The target is a STAS/SEC14 domain-containing protein from Hymenobacter.

Target sequence: MSSAPEVVSYENEAGSLYSLPAGYLHLVWQTGPPRPEKAMREVFEQALQLLQQTGYPRLLTDHRQLTTYGDDVVGWLLADWLPRVVPTRLLQRVALMGSSRLTVRLQADYLFREAGARYGLQSRCFGTGNMPEALTWLLSPP

Starting binder sequence: SRIEVYAETLEELNRLIEEYGAEHAFGKLVKLSNDEVIFIDDDGKRRRVIIDEKIVSKLPIDEYKEGADIAVLYGPENELYFLAILQ

Backbone model:
């Protein structure tokens, strides 16, 4: 028995974005171009639109194939994107499937620790094989 | 001989991986003391990484929480090069 297919809402060379009927968005990053910043920012802009359209305030972001965030994306997220989605309550919870790359894992930890401290975003990182645990936590009651 | 260094920047981390053959792992912390890190890695295997006395002062021992998610970087003799306690 196959699982229900995910509906692709947006995709580019950096990643794919889906809306799931269980009430969350799913963002899957891939190995991107040598300078992925523009492509990654576009995925985040599309995610903002999808948060607005669906009203789903929960995001699963999958870093398992991510090889770099890019030099400026973390700074941009903290300064621009997160202020648009977290204080507005468009985004309330993020589950993160952790990268196998140490430097990406540390950049993500910094980003989401700062997002929590600055804006109150609830987030949690899960290991590569723990997708069911991540979804259980992501979809649990407030 | 063993490299007795603690990485403090992303550039140092990358250099240890690429040039010195450092390996990394993620897992859940079991024990952090002055001489070892013990954790259960993402494959469920219990791992031990050795802390050199010269780097112990750089470690987040005061942040110890059994069961915390951690990232470690270590050398070919299981000597610790870097430890992060993740949220």
């Amino acid at each position: 028995m196959s699982s229900a297919p995910e509906v692709v809402s947006y995709e580019n060379e950096a990643g794919s974005l889906y809306s799931l009927p269980a009430g969350y968005l799913h963002l899957v990053w891939q190995t991107g171009p040598p300078r992925p910043e523009k492509a990654m920012r576009e995925v985040f802009e599309q995610a903002l639109q999808l948060l607005q359209q669906t009203g789903y305030p929960r995001l699963l972001t999958d870093h398992r194939q991510l090889t770099t965030y890019g030099d400026d994306v973390v700074g941009w997220l903290l300064a621009d994107w997160l202020p648009r989605v977290v204080p507005t309550r468009l985004l309330q919870r993020v589950a993160l499937m952790g990268s196998s790359r140490l430097t990406v894992r540390l950049q993500a930890d910094y980003l989401f620790r700062e997002a929590g401290a600055r804006y109150g975003l609830q987030s949690r990182c899960f290991g590569t094989g723990n997708m069911p645990e991540a979804l259980t936590w992501l979809l649990s009651p407030p | 001989s063993r490299i007795e260094v603690y990485a403090e920047t992303l550039e140092e981390l990358n250099r240890l991986i690429e040039e010195y053959g450092a390996e990394h792992a993620f897992g859940k912390l079991v024990k952090l003391s002055n001489d070892e890190v013990i954790f259960i890695d993402d494959d469920g295997k219990r791992r031990r990484v050795i802390i050199d006395e010269k780097i112990v002062s750089k470690l987040p021992i005061d942040e110890y929480k059994e069961g915390a998610d951690i990232a470690v970087l270590y050398g070919p003799e299981n000597e610790l090069y870097f430890l992060a306690i993740l949220q």

All structures and binding effects described here are predicted by computation, not measured.

## Mutant 1: Q87E

Q87E is predicted to impair binding relative to the starting binder, which remains the baseline. Gln87, in the binder's terminal loop, rests against target Arg113 and hydrogen-bonds to its backbone, as well as to target Asp109 and Ser123. The mutant cannot be placed reliably. Glutamate lacks the amide's hydrogen-bond donor, and its charge may repel Asp109.

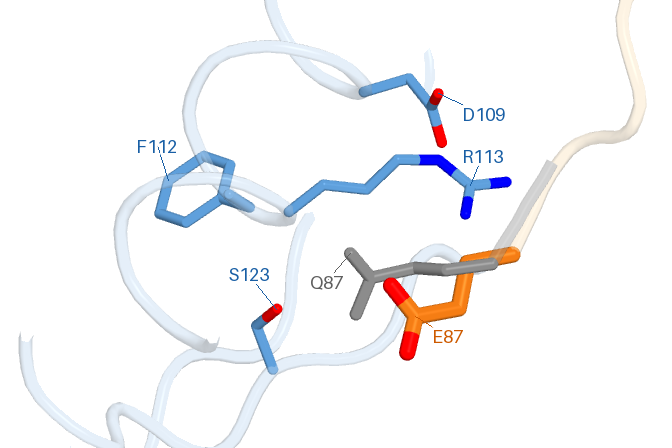
Q87E, with the old side chain in gray, the new one in orange, and target Asp109, Phe112, Arg113 and Ser123 in blue. Here and below, any dashes link polar atoms that lie close in one sampled model; some don't hold up in repeat predictions, and the text doesn't count them.

## Mutant 2: F26M

With F26M, predicted affinity decreases sharply. Phe26, on the binder's first strand, lies against target Ser100, Leu102 and Arg105, and methionine leaves no dependable binding mode. A flexible chain, although hydrophobic, probably cannot reproduce the fit of the flat ring.

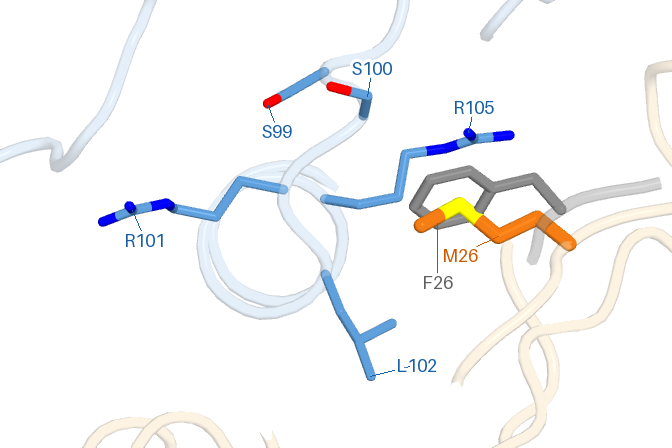
F26M beside target Ser100, Leu102 and Arg105.

## Mutant 3: A71F

A71F is predicted to weaken binding greatly. Ala71, on the binder's fourth strand, only grazes target Leu102. With phenylalanine the modelled complex becomes uncertain, suggesting that there is no room for a large ring.

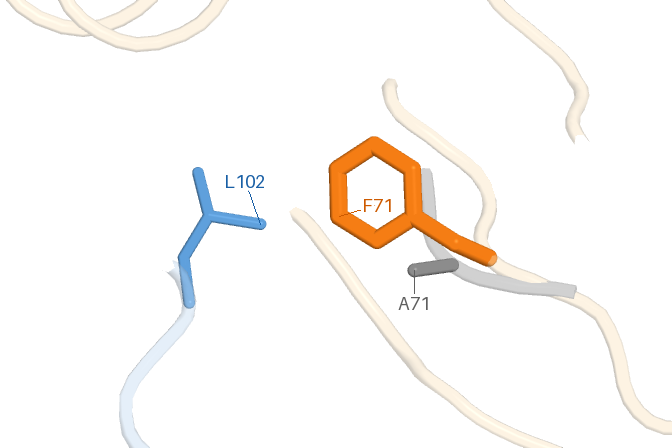
A71F next to target Leu102.

## Mutant 4: I85T

Predicted binding is essentially unchanged by I85T, and the mutation is not kept. Ile85, on the binder's fifth strand, hydrogen-bonds through its backbone to target Arg113, whereas threonine only brushes target Asp109 and Arg113. Neither that bond nor the isoleucine side chain appears essential here.

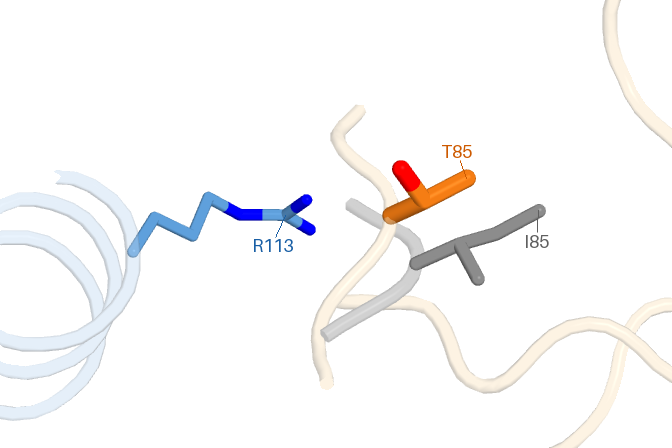
I85T near target Arg113.

## Mutant 5: L10R/F26R

L10R/F26R greatly reduces predicted binding. In the baseline, Leu10 on the binder's first helix contacts target Thr103, while binder Phe26 covers target Ser100, Leu102 and Arg105. The mutant has no well-defined placement. Both mutations put charge into nonpolar contacts, so either could be responsible.

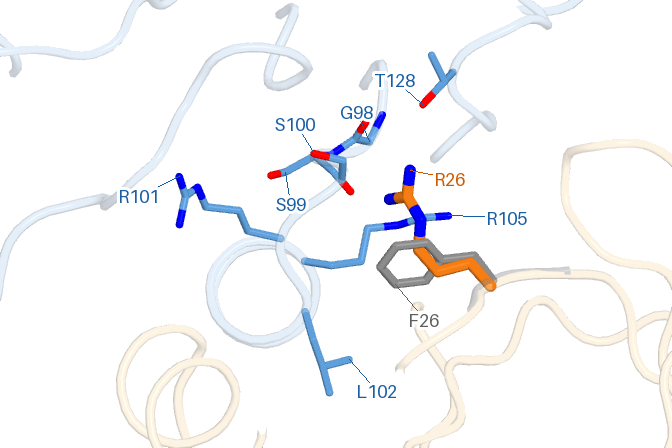
F26R, laid onto the baseline's pose, with target Ser100, Arg101, Leu102 and Arg105.

## Mutant 6: Y6L

Y6L is predicted to improve binding and joins the baseline. Tyr6, on the binder's first helix, makes no consistent target contact, but leucine settles against target Tyr110. Binder Arg2 also gains a salt bridge to target Glu114, and binder Ile3 gains contacts with target Val74 and Tyr110. The smaller side chain may let this end of the helix sit closer to the target.

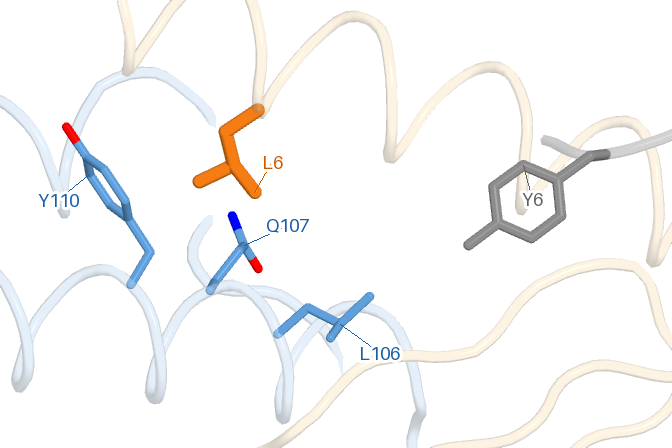
Y6L, with the old binder laid onto the new pose, beside target Leu106, Gln107 and Tyr110.

## Mutant 7: L10N/L86T

Predicted affinity falls steeply with L10N/L86T. In the new baseline, binder Leu10 meets target Thr103, Leu106 and Gln107, and Leu86 in the binder's terminal loop meets target Arg105 and Asp109. No trustworthy complex emerges for the mutant. Shorter, polar side chains plausibly give up hydrophobic packing, though the two effects cannot be separated.

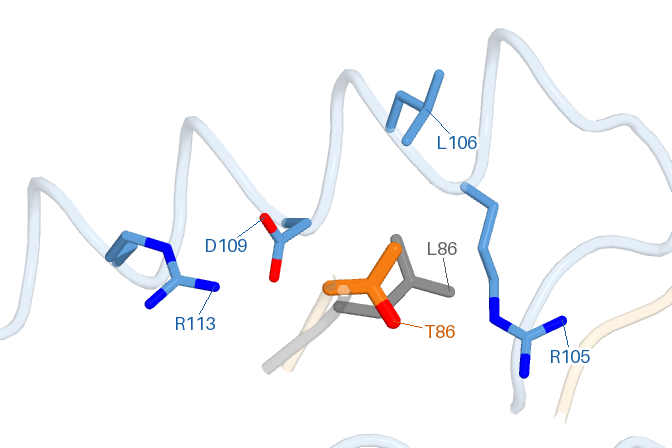
L86T near target Arg105, Leu106, Asp109 and Arg113.

## Mutant 8: L86H

L86H is predicted to impair binding severely. Binder Leu86 leans on target Arg105 and Asp109, and histidine leaves the binder's position unresolved. Although both target residues are charged, leucine may fit their carbon-rich stems better than a rigid ring does.

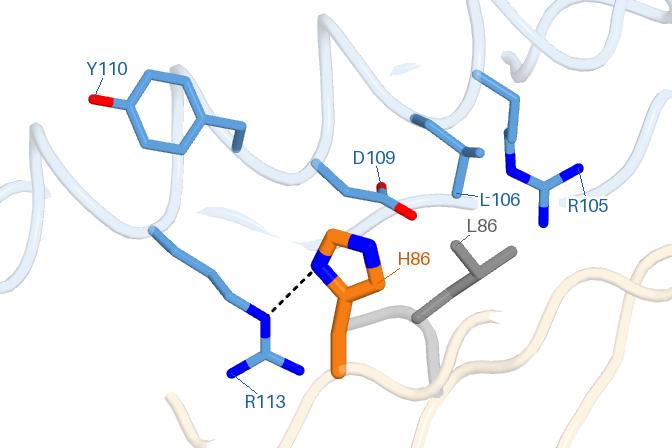
L86H among target Arg105, Asp109, Tyr110 and Arg113.

## Mutant 9: L6I/F82Y

With L6I/F82Y, predicted binding is much reduced. Binder Leu6 contacts target Tyr110, and Phe82 on the binder's fifth strand contacts target Leu106. The mutant's contacts cannot be assigned reliably. Isoleucine's branching near the backbone could disturb the helix's fit, or tyrosine's hydroxyl could be buried without a partner.

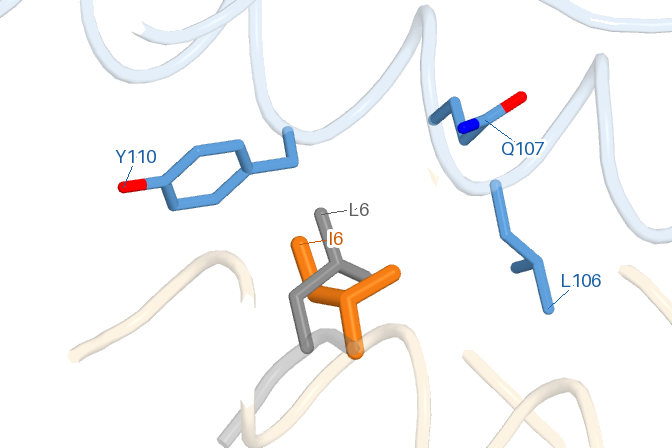
L6I beside target Leu106, Gln107 and Tyr110.

## Mutant 10: Q87V

Q87V is predicted to weaken binding. Valine keeps the binder's backbone hydrogen bond to target Asp109 and still rests against target Arg113, but loses glutamine's hydrogen bond to the Arg113 backbone. Binder Ile3 also parts from target Val74. Either loss may contribute.

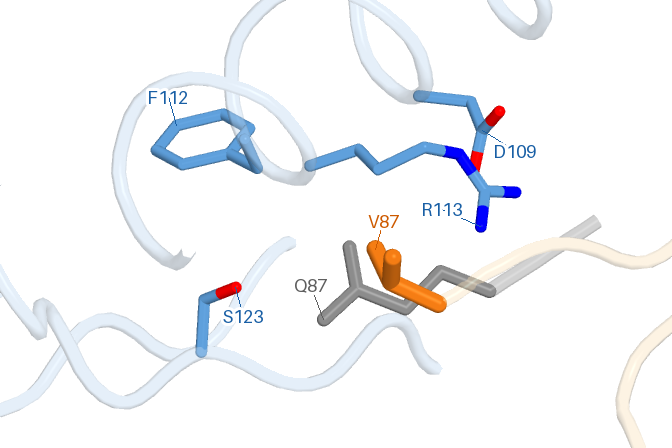
Q87V with target Asp109, Phe112, Arg113 and Ser123.

## Mutant 11: F26L/F82R

F26L/F82R brings a large decrease in predicted affinity. It removes the binder rings that cover target Leu102 and Leu106, and no convincing binding mode remains. Leucine may underfill the space left by binder Phe26, and arginine brings charge to a hydrophobic contact, but neither mutation is tested alone.

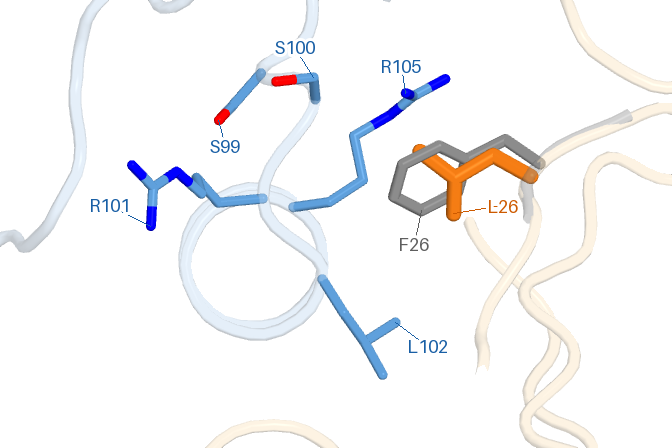
F26L, laid onto the baseline's pose, near target Ser100, Leu102 and Arg105.

## Mutant 12: L10A/F26Y

L10A/F26Y is predicted to weaken binding substantially. The mutant's placement is uncertain, so only the baseline offers clues. Alanine probably cannot span target Thr103, Leu106 and Gln107 as binder Leu10 does. Tyrosine keeps the ring of binder Phe26, but its hydroxyl might crowd the target loop around Ser100. Either mutation could account for the drop.

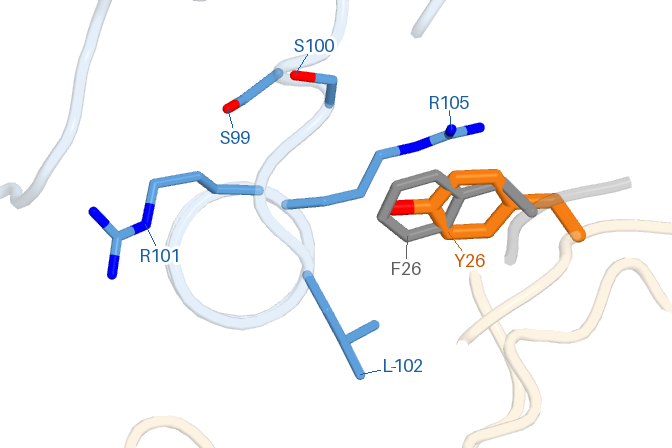
F26Y beside target Ser99, Ser100, Leu102 and Arg105.

## Mutant 13: L13I

Predicted affinity increases with L13I, which is carried forward alongside Y6L. At this position on the binder's first helix, both leucine and isoleucine lie against target Leu102. The different branching may fit more snugly, but the unchanged contact does not explain the gain.

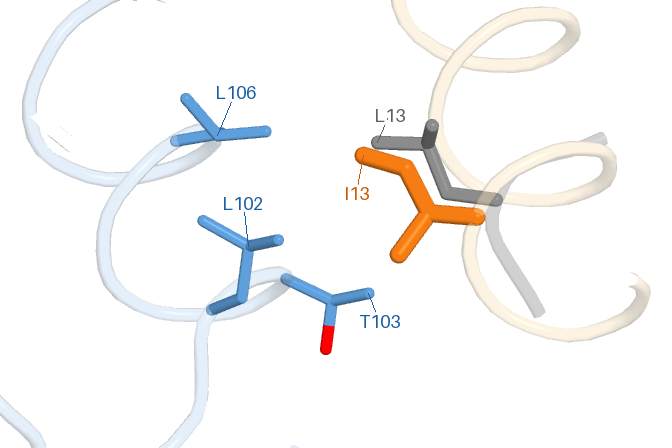
L13I with target Leu102, Thr103 and Leu106.

## Mutant 14: P76K/L83A

P76K/L83A is predicted to strengthen binding, and both mutations enter the baseline. Binder position 76 is in a loop and position 83 is on the fifth strand. Neither touches the target consistently before or after, so contacts offer no explanation. One or both may act indirectly through the binder's fold.

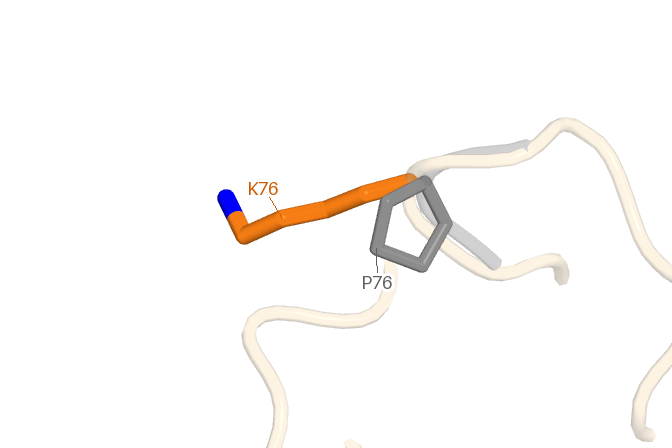
P76K, with no target residue close enough to be drawn.

## Mutant 15: N14Y/Q87S

Predicted binding is strongly reduced by N14Y/Q87S. Asn14, on the binder's first helix, skims target Thr103, while tyrosine finds no lasting contact. Binder Ser87 retains the backbone hydrogen bond to target Asp109 and the contact with target Arg113, and adds another hydrogen bond to Asp109. These contacts do not account for so large a loss, and it cannot be assigned to either mutation.

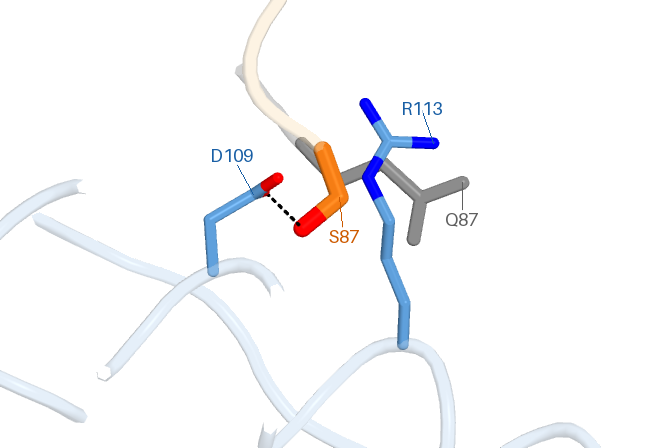
Q87S beside target Asp109 and Arg113.

## Mutant 16: L86W

L86W is predicted to impair binding heavily. Binder Leu86 contacts target Asp109 in this baseline. Tryptophan reaches target Leu106 and Arg113 as well, and hydrogen-bonds to Asp109. However, binder Ile85 loses its backbone hydrogen bond to Arg113, and binder Gln87 loses its hold on Asp109 and Arg113. The bulky ring seems to gain its contacts by displacing its neighbors.

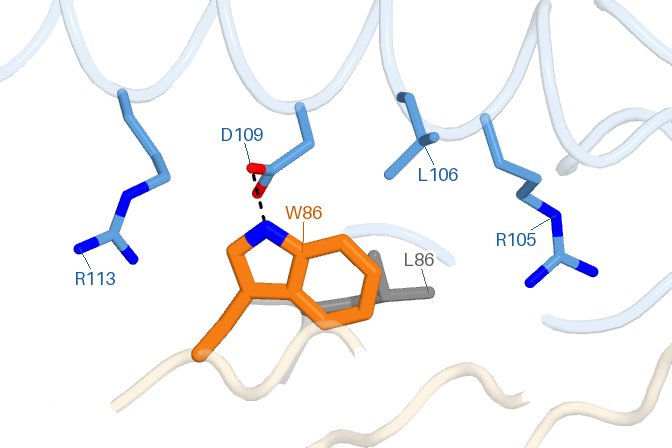
L86W among target Arg105, Leu106, Asp109 and Arg113.

## Mutant 17: F26D/I85Y

With F26D/I85Y, predicted affinity drops markedly. In the baseline, binder Phe26 covers target Ser100, Leu102 and Arg105, and the backbone of binder Ile85 bonds to target Arg113. The mutant yields no reliable complex. Trading the ring for a short, charged side chain is a likely cause, though the tyrosine may contribute.

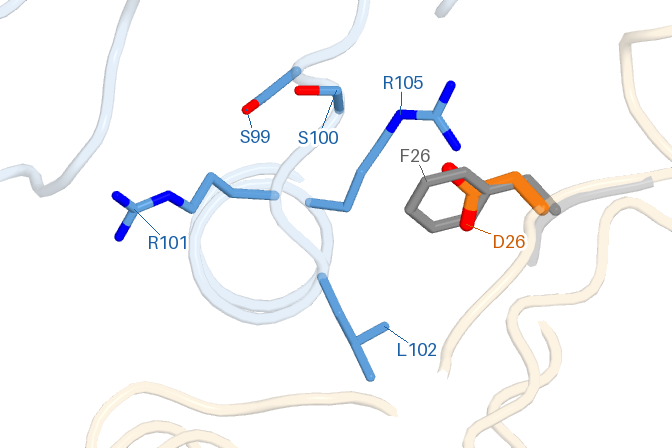
F26D, laid onto the baseline's pose, near target Ser100, Leu102 and Arg105.

## What the target wants

The best design carries Y6L/L13I/P76K/L83A. Its predicted binding is far better than that of the starting binder, and its interface is modelled with confidence.

Final binder sequence: SRIEVLAETLEEINRLIEEYGAEHAFGKLVKLSNDEVIFIDDDGKRRRVIIDEKIVSKLPIDEYKEGADIAVLYGKENELYFAAILQ

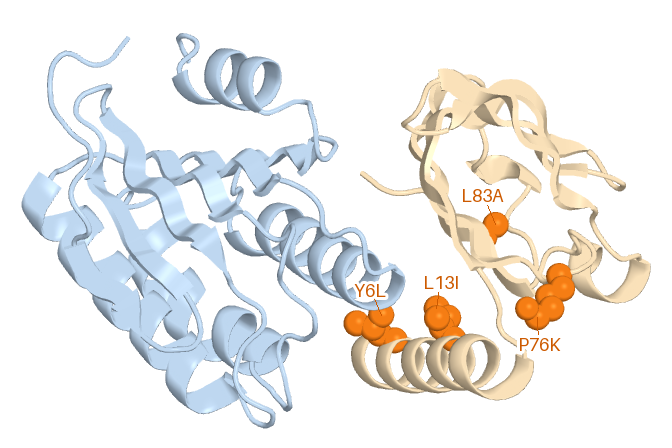
The final complex, with the target in pale blue, the binder in pale orange and the mutated side chains as orange spheres.

The predictions favor a closely fitted hydrophobic surface over target Leu102, Leu106 and Tyr110. Binder Ile13, His24, Phe26 and Leu73 surround Leu102, with His24 also hydrogen-bonding to the backbone of target Ser100. Binder Leu6, Leu10 and Phe82 cover Leu106, while binder Ile3 and Leu6 meet Tyr110. Among the residues tried, the preferred ones are leucine at binder positions 6 and 86, isoleucine at 13 and phenylalanine at 26. Leu10 and Phe82 also look worth keeping, although they are mutated only alongside other positions.

Polar contacts border this surface. Binder Arg2 pairs with target Glu114, and the binder backbone at Ile85 and Gln87 bonds to target Arg113 and Asp109, respectively. Glutamine is favored at position 87, while position 85 tolerates threonine.

The predictions argue against bulky rings at binder positions 71 and 86, a negative side chain at 87, and polar or charged replacements for the central hydrophobic residues. Shape appears to matter as well as hydrophobicity, and extra contacts at one position may not repay those lost beside it.